# Mutating a nanobody against a Bacteroidota metal-sulfur cluster assembly factor

The starting design is a nanobody whose CDR2 lies along a strand of its target, a metal-sulfur cluster assembly factor from Bacteroidota. Nothing here is measured in a laboratory: the structures and the effect of each mutation are computed predictions. Residues are numbered sequentially along each chain, not by an antibody scheme.

Target sequence: METKAPDTLERVLETLKYIIDPEIGINIVDLGLVYKVTAEEERIYIELTLTTKGCPMSGTITTATQQILKRMFPTHGIEVELVWWPMWSPELITDEGRRQLDKM

Starting design: QVQLQESGGGLVQAGGSLRLSCAASGSNLSRNAMGWYRQAPGKQREFVAISEGVLRAYAGSVKGRFTISRDNAKNTVYLQMNSLEPEDTAVYYCNVNRDGVRYWGQGTQVTVSA

Here is the predicted structure of the unmutated complex.
């Protein structure tokens, strides 16, 4: 299979991996914080969670996500919604996230 | 190496439902990104849905109609397709990304009649 140019959804998923949880130092995808992504023609919708409810970093991660996606996808409306179900747990961390944590 | 087998395609009337299955063999893929692409005649293959850990991602064209799920005990990913439209007619391909290498199934035909 030859590699195709990334479509919008693939580009969104790749972009999200640049957003780092400042407390843990792992990107939000590999930390298991991104629950849902929908890439529409003029809208990108994202459901995020956080490692703890009431964390003072909640506004920071949400704002960074909106700002970075707005910059990378200027023709799309960016909607980021915080969700709390299912409740986050360390079991949601990806294999790549665990490898990075092991290096720390 | 990794082999993927799609099933569940067929002919269905508009408004109907189908459930596609993709069984993987050769390795446990519970933590790998697995997903679905589709290709209609004369068009580029397009991304439909992907599952990676807890993450579920969808193309906007299938939003609210398709749901991706996994059964890790069976090493299988599913695509539940509801409210099918003729525009969903395509060959649907299963895909897994393992260690930077993409593996593809042979595809299953879905045809939606008006």
């Amino acid at each position: 299979m030859e590699t195709k140019a990334p479509d919008t959804l693939e580009r969104v998923l790749e972009t999200l991996k640049y957003i780092i949880d400042p407390e843990i130092g792992i990107n939000i995808v590999d930390l298991g914080l991104v629950y849902k992504v929908t890439a529409e023609e003029e809208r990108i919708y994202i459901e995020l969670t956080l490692t703890t409810k009431g964390c003072p970093m909640s506004g920071t991660i949400t704002t960074a996500t909106q700002q970075i996606l707005k910059r990378m996808f200027p023709t799309h409306g960016i909607e980021v919604e915080l969700v709390w179900w299912p409740m986050w747990s360390p079991e949601l961390i990806t294999d790549e996230g665990r490898r990075q944590l092991d290096k720390m | 190496q990794v082999q993927l087998q799609e099933s569940g395609g067929g002919l269905v009337q508009a408004g109907g439902s189908l459930r596609l299955s993709c069984a993987a063999s050769g390795s446990n893929l519970s933590r790998n990104a697995m997903g679905w692409y589709r290709q209609a005649p004369g068009k580029q293959r397009e991304f439909v849905a992907i599952s990676e850990g807890v993450l579920r991602a969808y193309a906007g064209s299938v939003k609210g109609r398709f749901t991706i799920s996994r059964d890790n005990a069976k090493n299988t990913v599913y695509l539940q397709m509801n409210s099918l439209e003729p525009e969903d007619t395509a060959v649907y391909y299963c895909n897994v990304n393992r260690d930077g290498v993409r593996y593809w199934g042979q595809g299953t035909q879905v045809t939606v009649s008006a």

Binder Arg56, Tyr58 and Gly60 pair through their backbones with target Tyr35, Val37 and Ala39. Nearby, framework Phe47 rests on target Asp7, Leu9 and Glu10. Binder Arg31, Lys63 and Arg102 form salt bridges with target Asp95, Glu40 and Glu10, respectively. Each step mutates the working design, the best so far, and is compared with it.

## Step 1: V54I/L55N

The predicted effect of V54I/L55N on binding is strongly unfavorable. In CDR2, Val54 ordinarily touches target Gly32, Tyr35 and Leu92, and Leu55 touches target Val34 and Lys36. The variant has no reliable pose. Added bulk at 54 or polarity at 55 could be responsible.

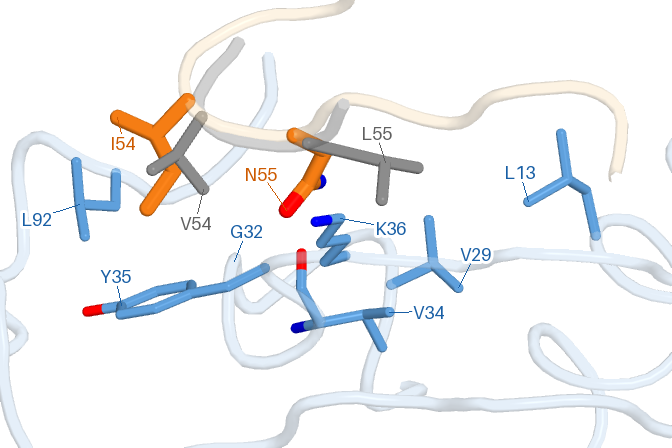
V54I/L55N overlaid on the earlier pose near target Val34, Tyr35 and Leu92, with old side chains gray, new ones orange and target residues blue. The close-ups each come from a single predicted structure, whose polar contacts are dashed; only those that persist from model to model count as bonds in the text.

## Step 2: R56I/A59R

With R56I/A59R, the binder is expected to bind about as before. In CDR2, Ile56 retains arginine's hydrogen bonds to target Tyr35 and Val37, which need only backbone atoms. Arg59 replaces a marginally engaged alanine and forms a salt bridge with target Asp7, while binder Lys63 stops packing against target Glu40. Neither mutation is kept.

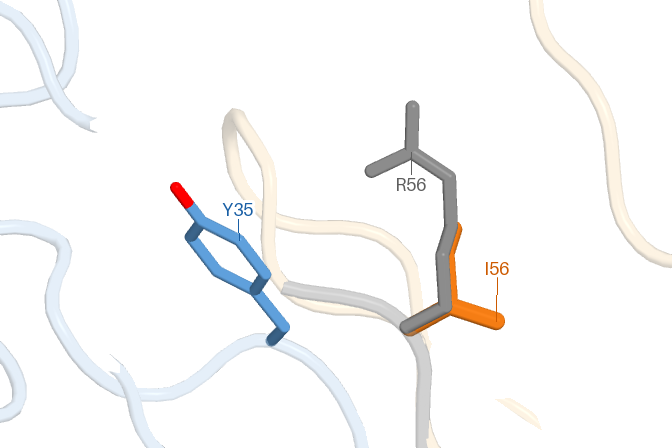
R56I beside target Tyr35.

## Step 3: Y58R

The Y58R variant's predicted affinity is far lower than the working design's. Tyr58 lies against target Lys36 while pairing with the target strand, but arginine yields no dependable pose. Losing the ring may unsettle that pairing, and a positive charge near the lysine could compound this.

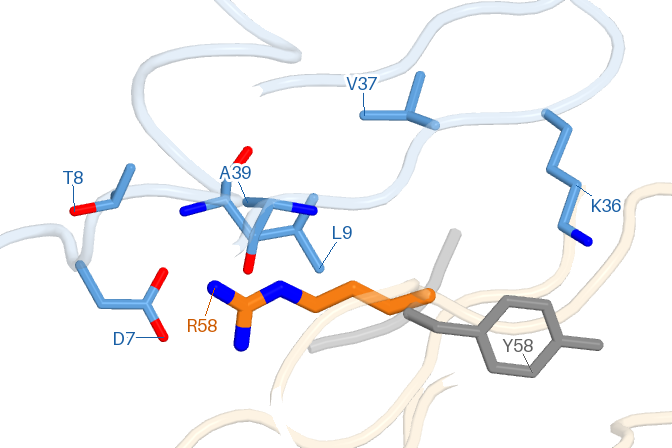
Y58R overlaid on the earlier pose near target Lys36, Val37 and Ala39.

## Step 4: L55V

L55V has a strongly unfavorable computed effect on binding, and the complex becomes uncertain. Valine is hydrophobic but shorter than leucine, so it may fail to reach target Val34 and Lys36.

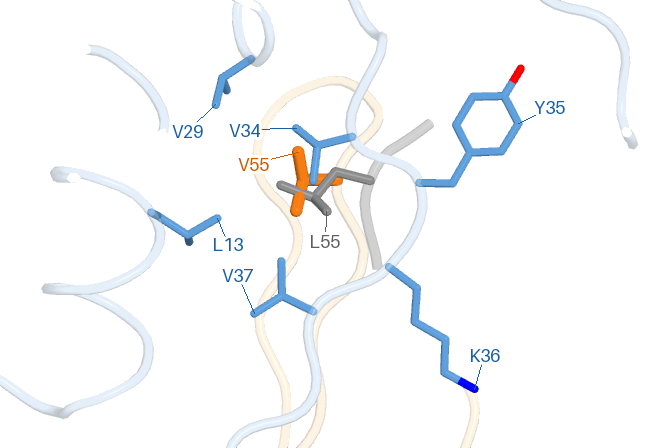
L55V near target Val34 and Lys36.

## Step 5: L55P

With L55P, the modelled binder may well bind much less avidly. No trustworthy pose emerges. Proline lacks leucine's reach toward target Val34 and Lys36, and may also distort the backbone just before the paired strand.

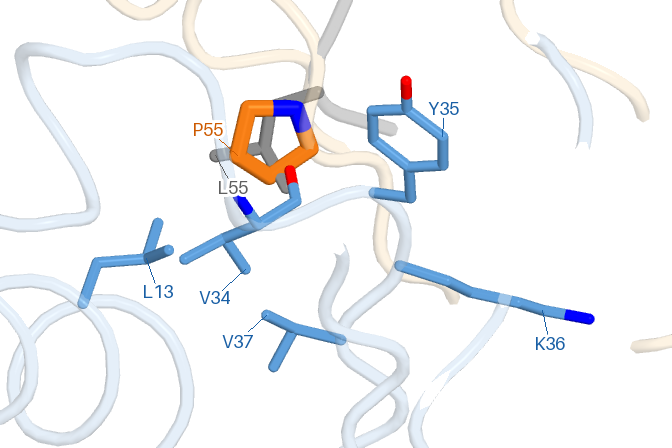
L55P near target Val34, Tyr35 and Lys36.

## Step 6: A57I

Predicted affinity falls sharply with A57I. The methyl group of Ala57, in CDR2, sits among target Leu9, Leu13 and Val37. Isoleucine suits that hydrophobic setting chemically, yet gives no convincing pose, suggesting that it is too large.

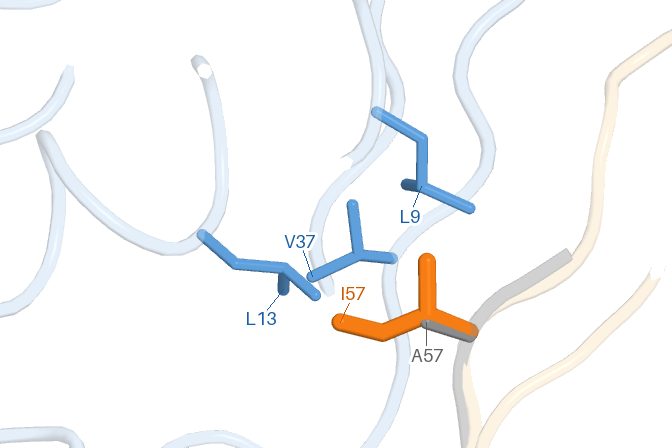
A57I overlaid on the earlier pose near target Leu9, Leu13 and Val37.

## Step 7: L29F/G53V

The predicted effect of L29F/G53V is favorable, and this variant becomes the working design. Position 29, in CDR1, makes no lasting target contact with either residue. In CDR2, Val53 reaches target Leu92, offering nonpolar surface that glycine lacks.

Binder Arg31 trades its salt bridge for hydrogen bonds to the backbone of target Glu91 and Asp95, and packs against target Arg98. Binder Tyr58 loses its contact with target Lys36. The gain cannot be assigned to either mutation alone.

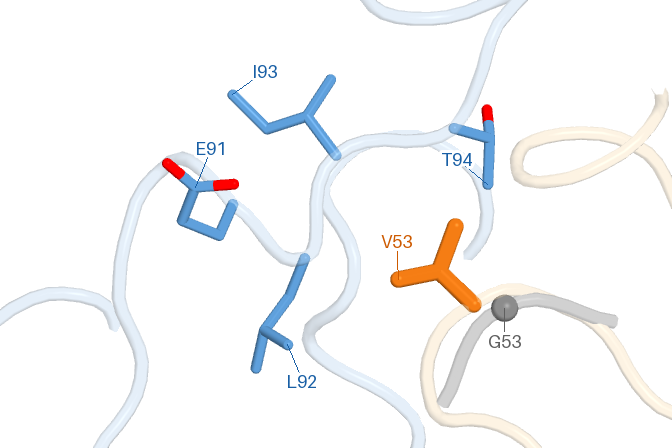
G53V near target Glu91, Leu92, Ile93 and Thr94.

## Step 8: Y58I

With Y58I, the binder is expected to bind less avidly. Ile58 only grazes target Leu9 and Val37, and tyrosine's backbone bonds to target Val37 and Ala39 disappear. Binder Phe47 also loses its hydrogen bond to target Asp7, and new packing elsewhere does not compensate. Alongside Y58R, this suggests that the tyrosine side chain helps position the strand.

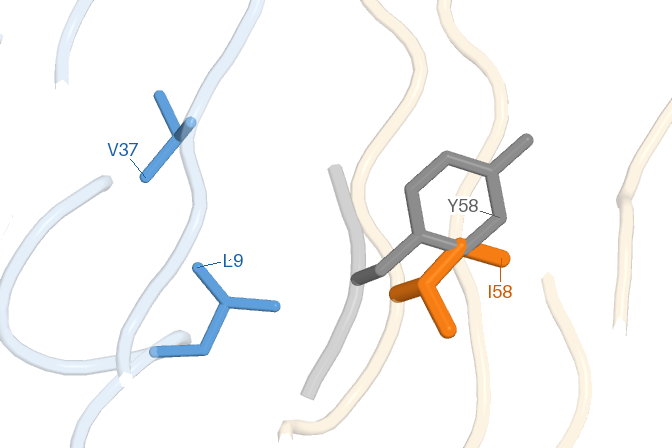
Y58I near target Leu9 and Val37.

## Step 9: E52Q/R56I

The E52Q/R56I variant's computed affinity is much lower, and its pose is unresolved. Glu52, in CDR2, only brushes target Val29 and Thr94, while Arg56 pairs through its backbone, so the contacts offer little explanation. The tolerance of R56I in step 2 casts suspicion on E52Q, but neither mutation is tested alone.

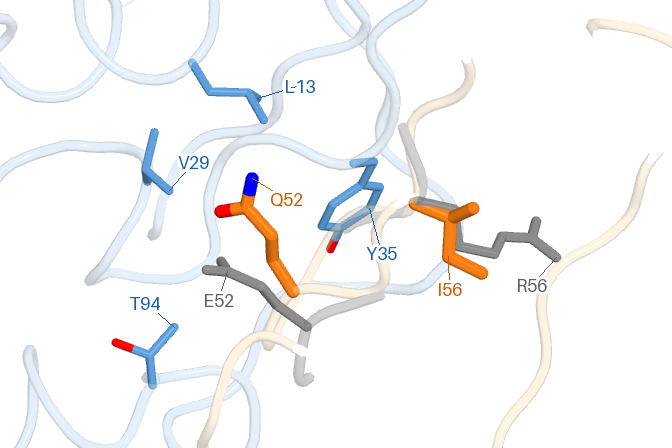
E52Q/R56I overlaid on the earlier pose near target Val29, Tyr35 and Thr94.

## Step 10: A57V

A57V has a strongly unfavorable predicted effect. Alanine's fit against target Leu9 and Val37 gives way to an uncertain complex. Even two extra methyl groups appear to be too much.

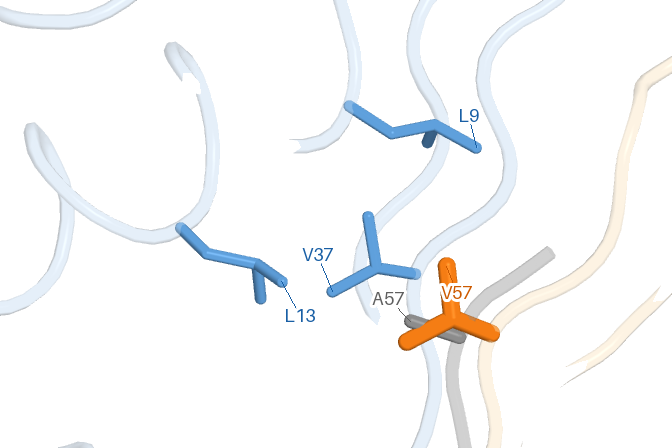
A57V near target Leu9, Leu13 and Val37.

## Step 11: V53A

With V53A, the modelled binder may well bind less avidly. Where valine packs against target Leu92, alanine only skims Leu92 and Thr94. Binder Arg31 loses its bonds to the backbone of target Glu91 and Asp95, and binder Phe47 its bond to target Asp7. Since Phe29 remains, this isolates a contribution from Val53, probably through its size.

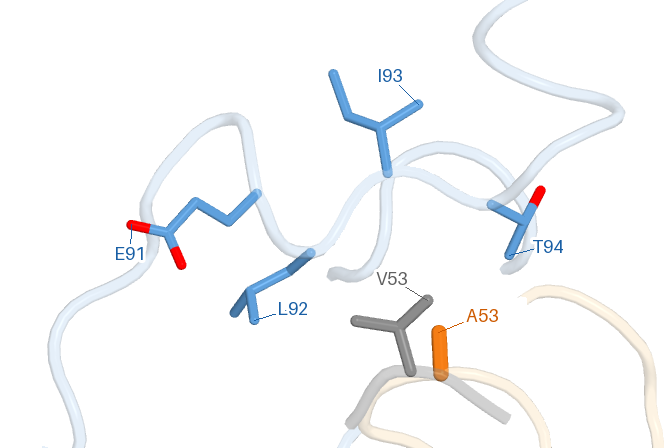
V53A near target Leu92 and Thr94.

## Step 12: A57P

The affinity predicted for A57P is far below the working design's, with no credible pose. Proline is bulkier than the alanine that faces target Leu9 and Val37, and its ring probably also disrupts the strand geometry.

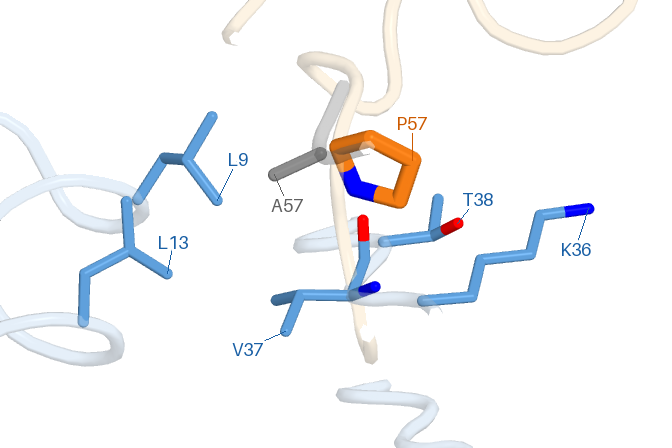
A57P overlaid on the earlier pose near target Leu9, Leu13 and Val37.

## Step 13: L55D

The computed effect of L55D is strongly unfavorable, and the binder cannot be placed reliably. Aspartate might seem a partner for target Lys36, but the site, which includes target Val34, apparently needs leucine's nonpolar bulk.

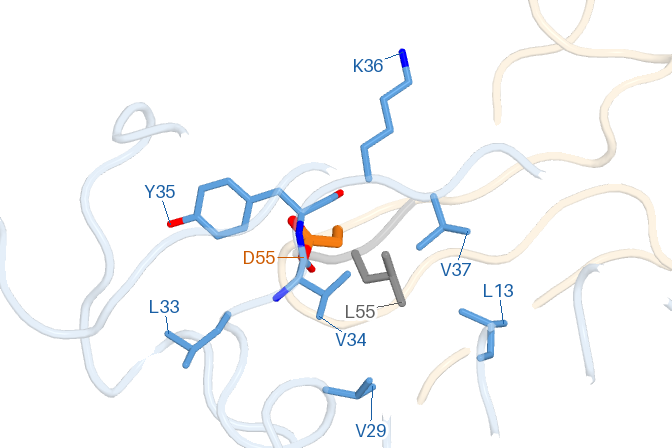
L55D overlaid on the earlier pose near target Val34 and Lys36.

## Step 14: R102N

With R102N, binding is expected to be much weaker. Arg102, in CDR3, forms a salt bridge with target Glu10, which short, neutral asparagine cannot reproduce. No dependable pose remains, suggesting that this charge pair helps anchor the binder.

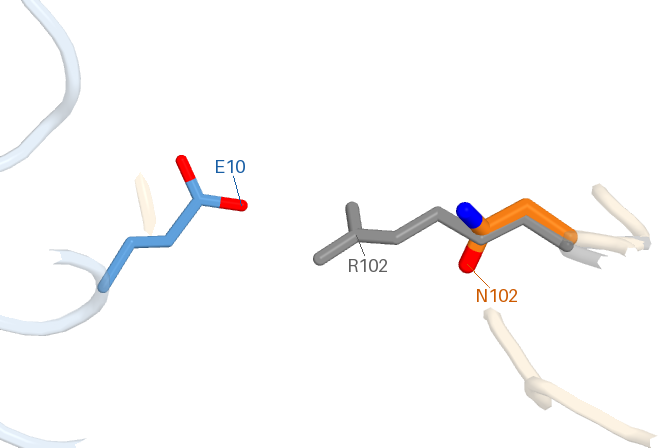
R102N overlaid on the earlier pose near target Glu10.

## Step 15: V53T

The V53T variant's predicted affinity is far higher, and it becomes the working design. Threonine keeps valine's branched shape and its contact with target Leu92, while adding a hydrogen bond to that residue's backbone and packing against target Thr94. The hydroxyl plausibly satisfies a polar group that valine cannot. Binder Arg31 and Asn32 gain contacts with target Thr94 and Asp95, respectively, although binder Val54 leaves target Gly32.

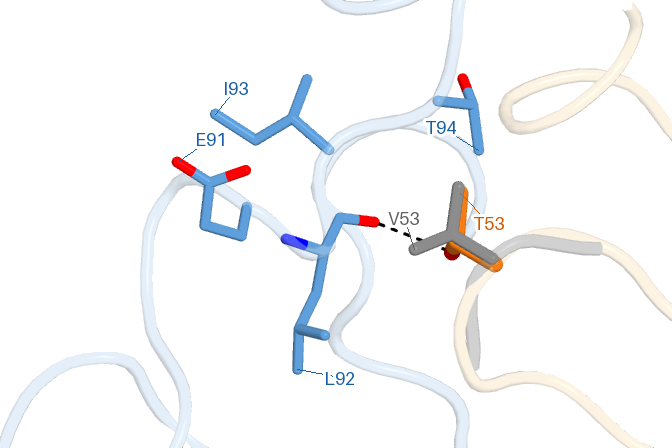
V53T near target Leu92 and Thr94.

## Step 16: N97K

N97K has a favorable predicted effect and is carried forward. Asn97, in CDR3, has no persistent target contact, whereas the longer, positive lysine forms a salt bridge with target Glu14. This apparently outweighs its proximity to target Lys17. Binder Ile50 also comes to rest on target Leu9.

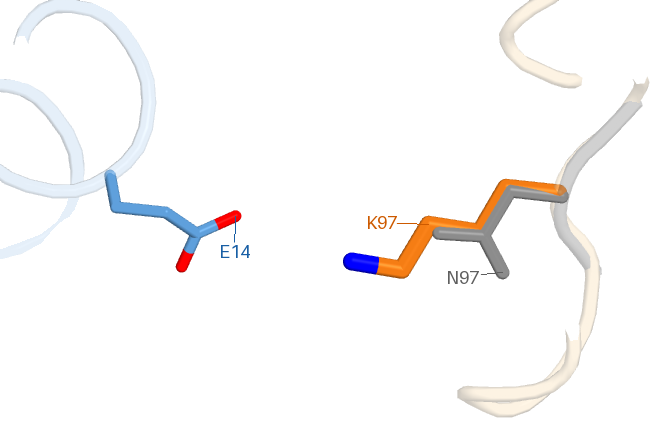
N97K beside target Glu14.

## Step 17: L55V/D99S

With L55V/D99S, the modelled binder may well bind far less avidly, and its pose is unreliable. Serine removes a CDR3 charge that pairs with target Arg99 but lies near acidic target Asp95 and Glu96. Valine again shortens the side chain facing target Val34 and Lys36. Because L55V alone is so damaging in step 4, the effect of D99S remains unknown.

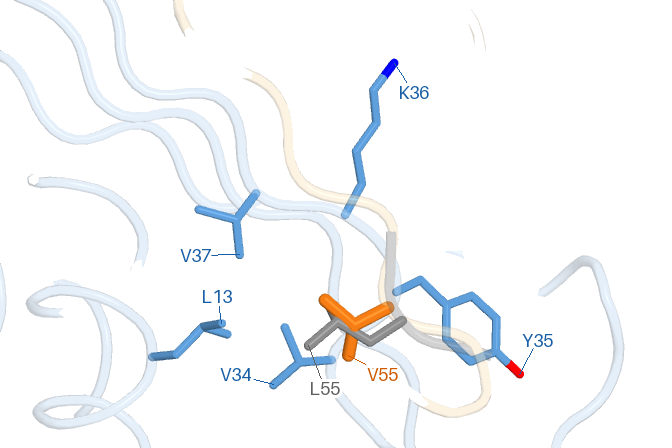
L55V near target Val34, Lys36 and Val37.

## The final design

The best design is that of step 16, carrying L29F/G53T/N97K relative to the start. It is predicted to bind far better than the starting design, with a confidently modelled interface.

Final design: QVQLQESGGGLVQAGGSLRLSCAASGSNFSRNAMGWYRQAPGKQREFVAISETVLRAYAGSVKGRFTISRDNAKNTVYLQMNSLEPEDTAVYYCNVKRDGVRYWGQGTQVTVSA

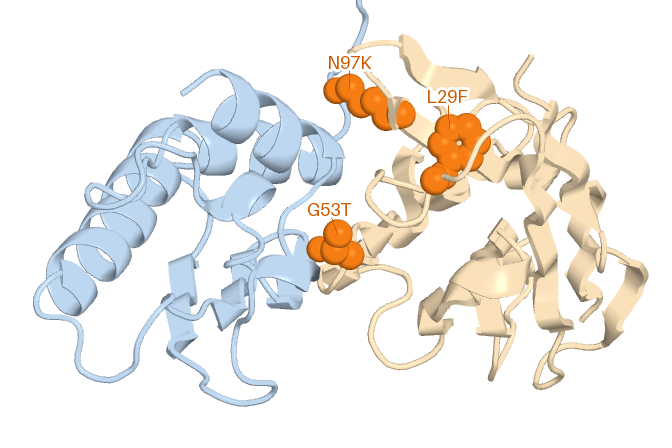
The final complex, with the target pale blue, the binder pale orange and side chains that differ from the start as orange spheres.

## What the target wants from a binder

The predictions favor a CDR2 that pairs with the target strand from Tyr35 to Ala39. Along it, they favor leucine at binder position 55 against target Val34 and Lys36, a small alanine at 57 facing target Leu9 and Leu13, and tyrosine at 58. Position 56 contributes through its backbone and may be more tolerant.

Around this core, they favor a branched, hydrogen-bonding threonine at binder position 53 beside target Leu92 and Thr94. Long, positive side chains at 97 and 102 suit target Glu14 and Glu10. Binder Arg31, Phe47 and Lys63 also make contacts, but their importance is untested.

The predictions argue against shortening Leu55 or making it polar, enlarging Ala57, placing proline at either site, replacing Tyr58 with arginine or isoleucine, shrinking position 53, and removing the charge at 102. Changes to Glu52 also warrant caution, though that evidence comes only from a double mutation.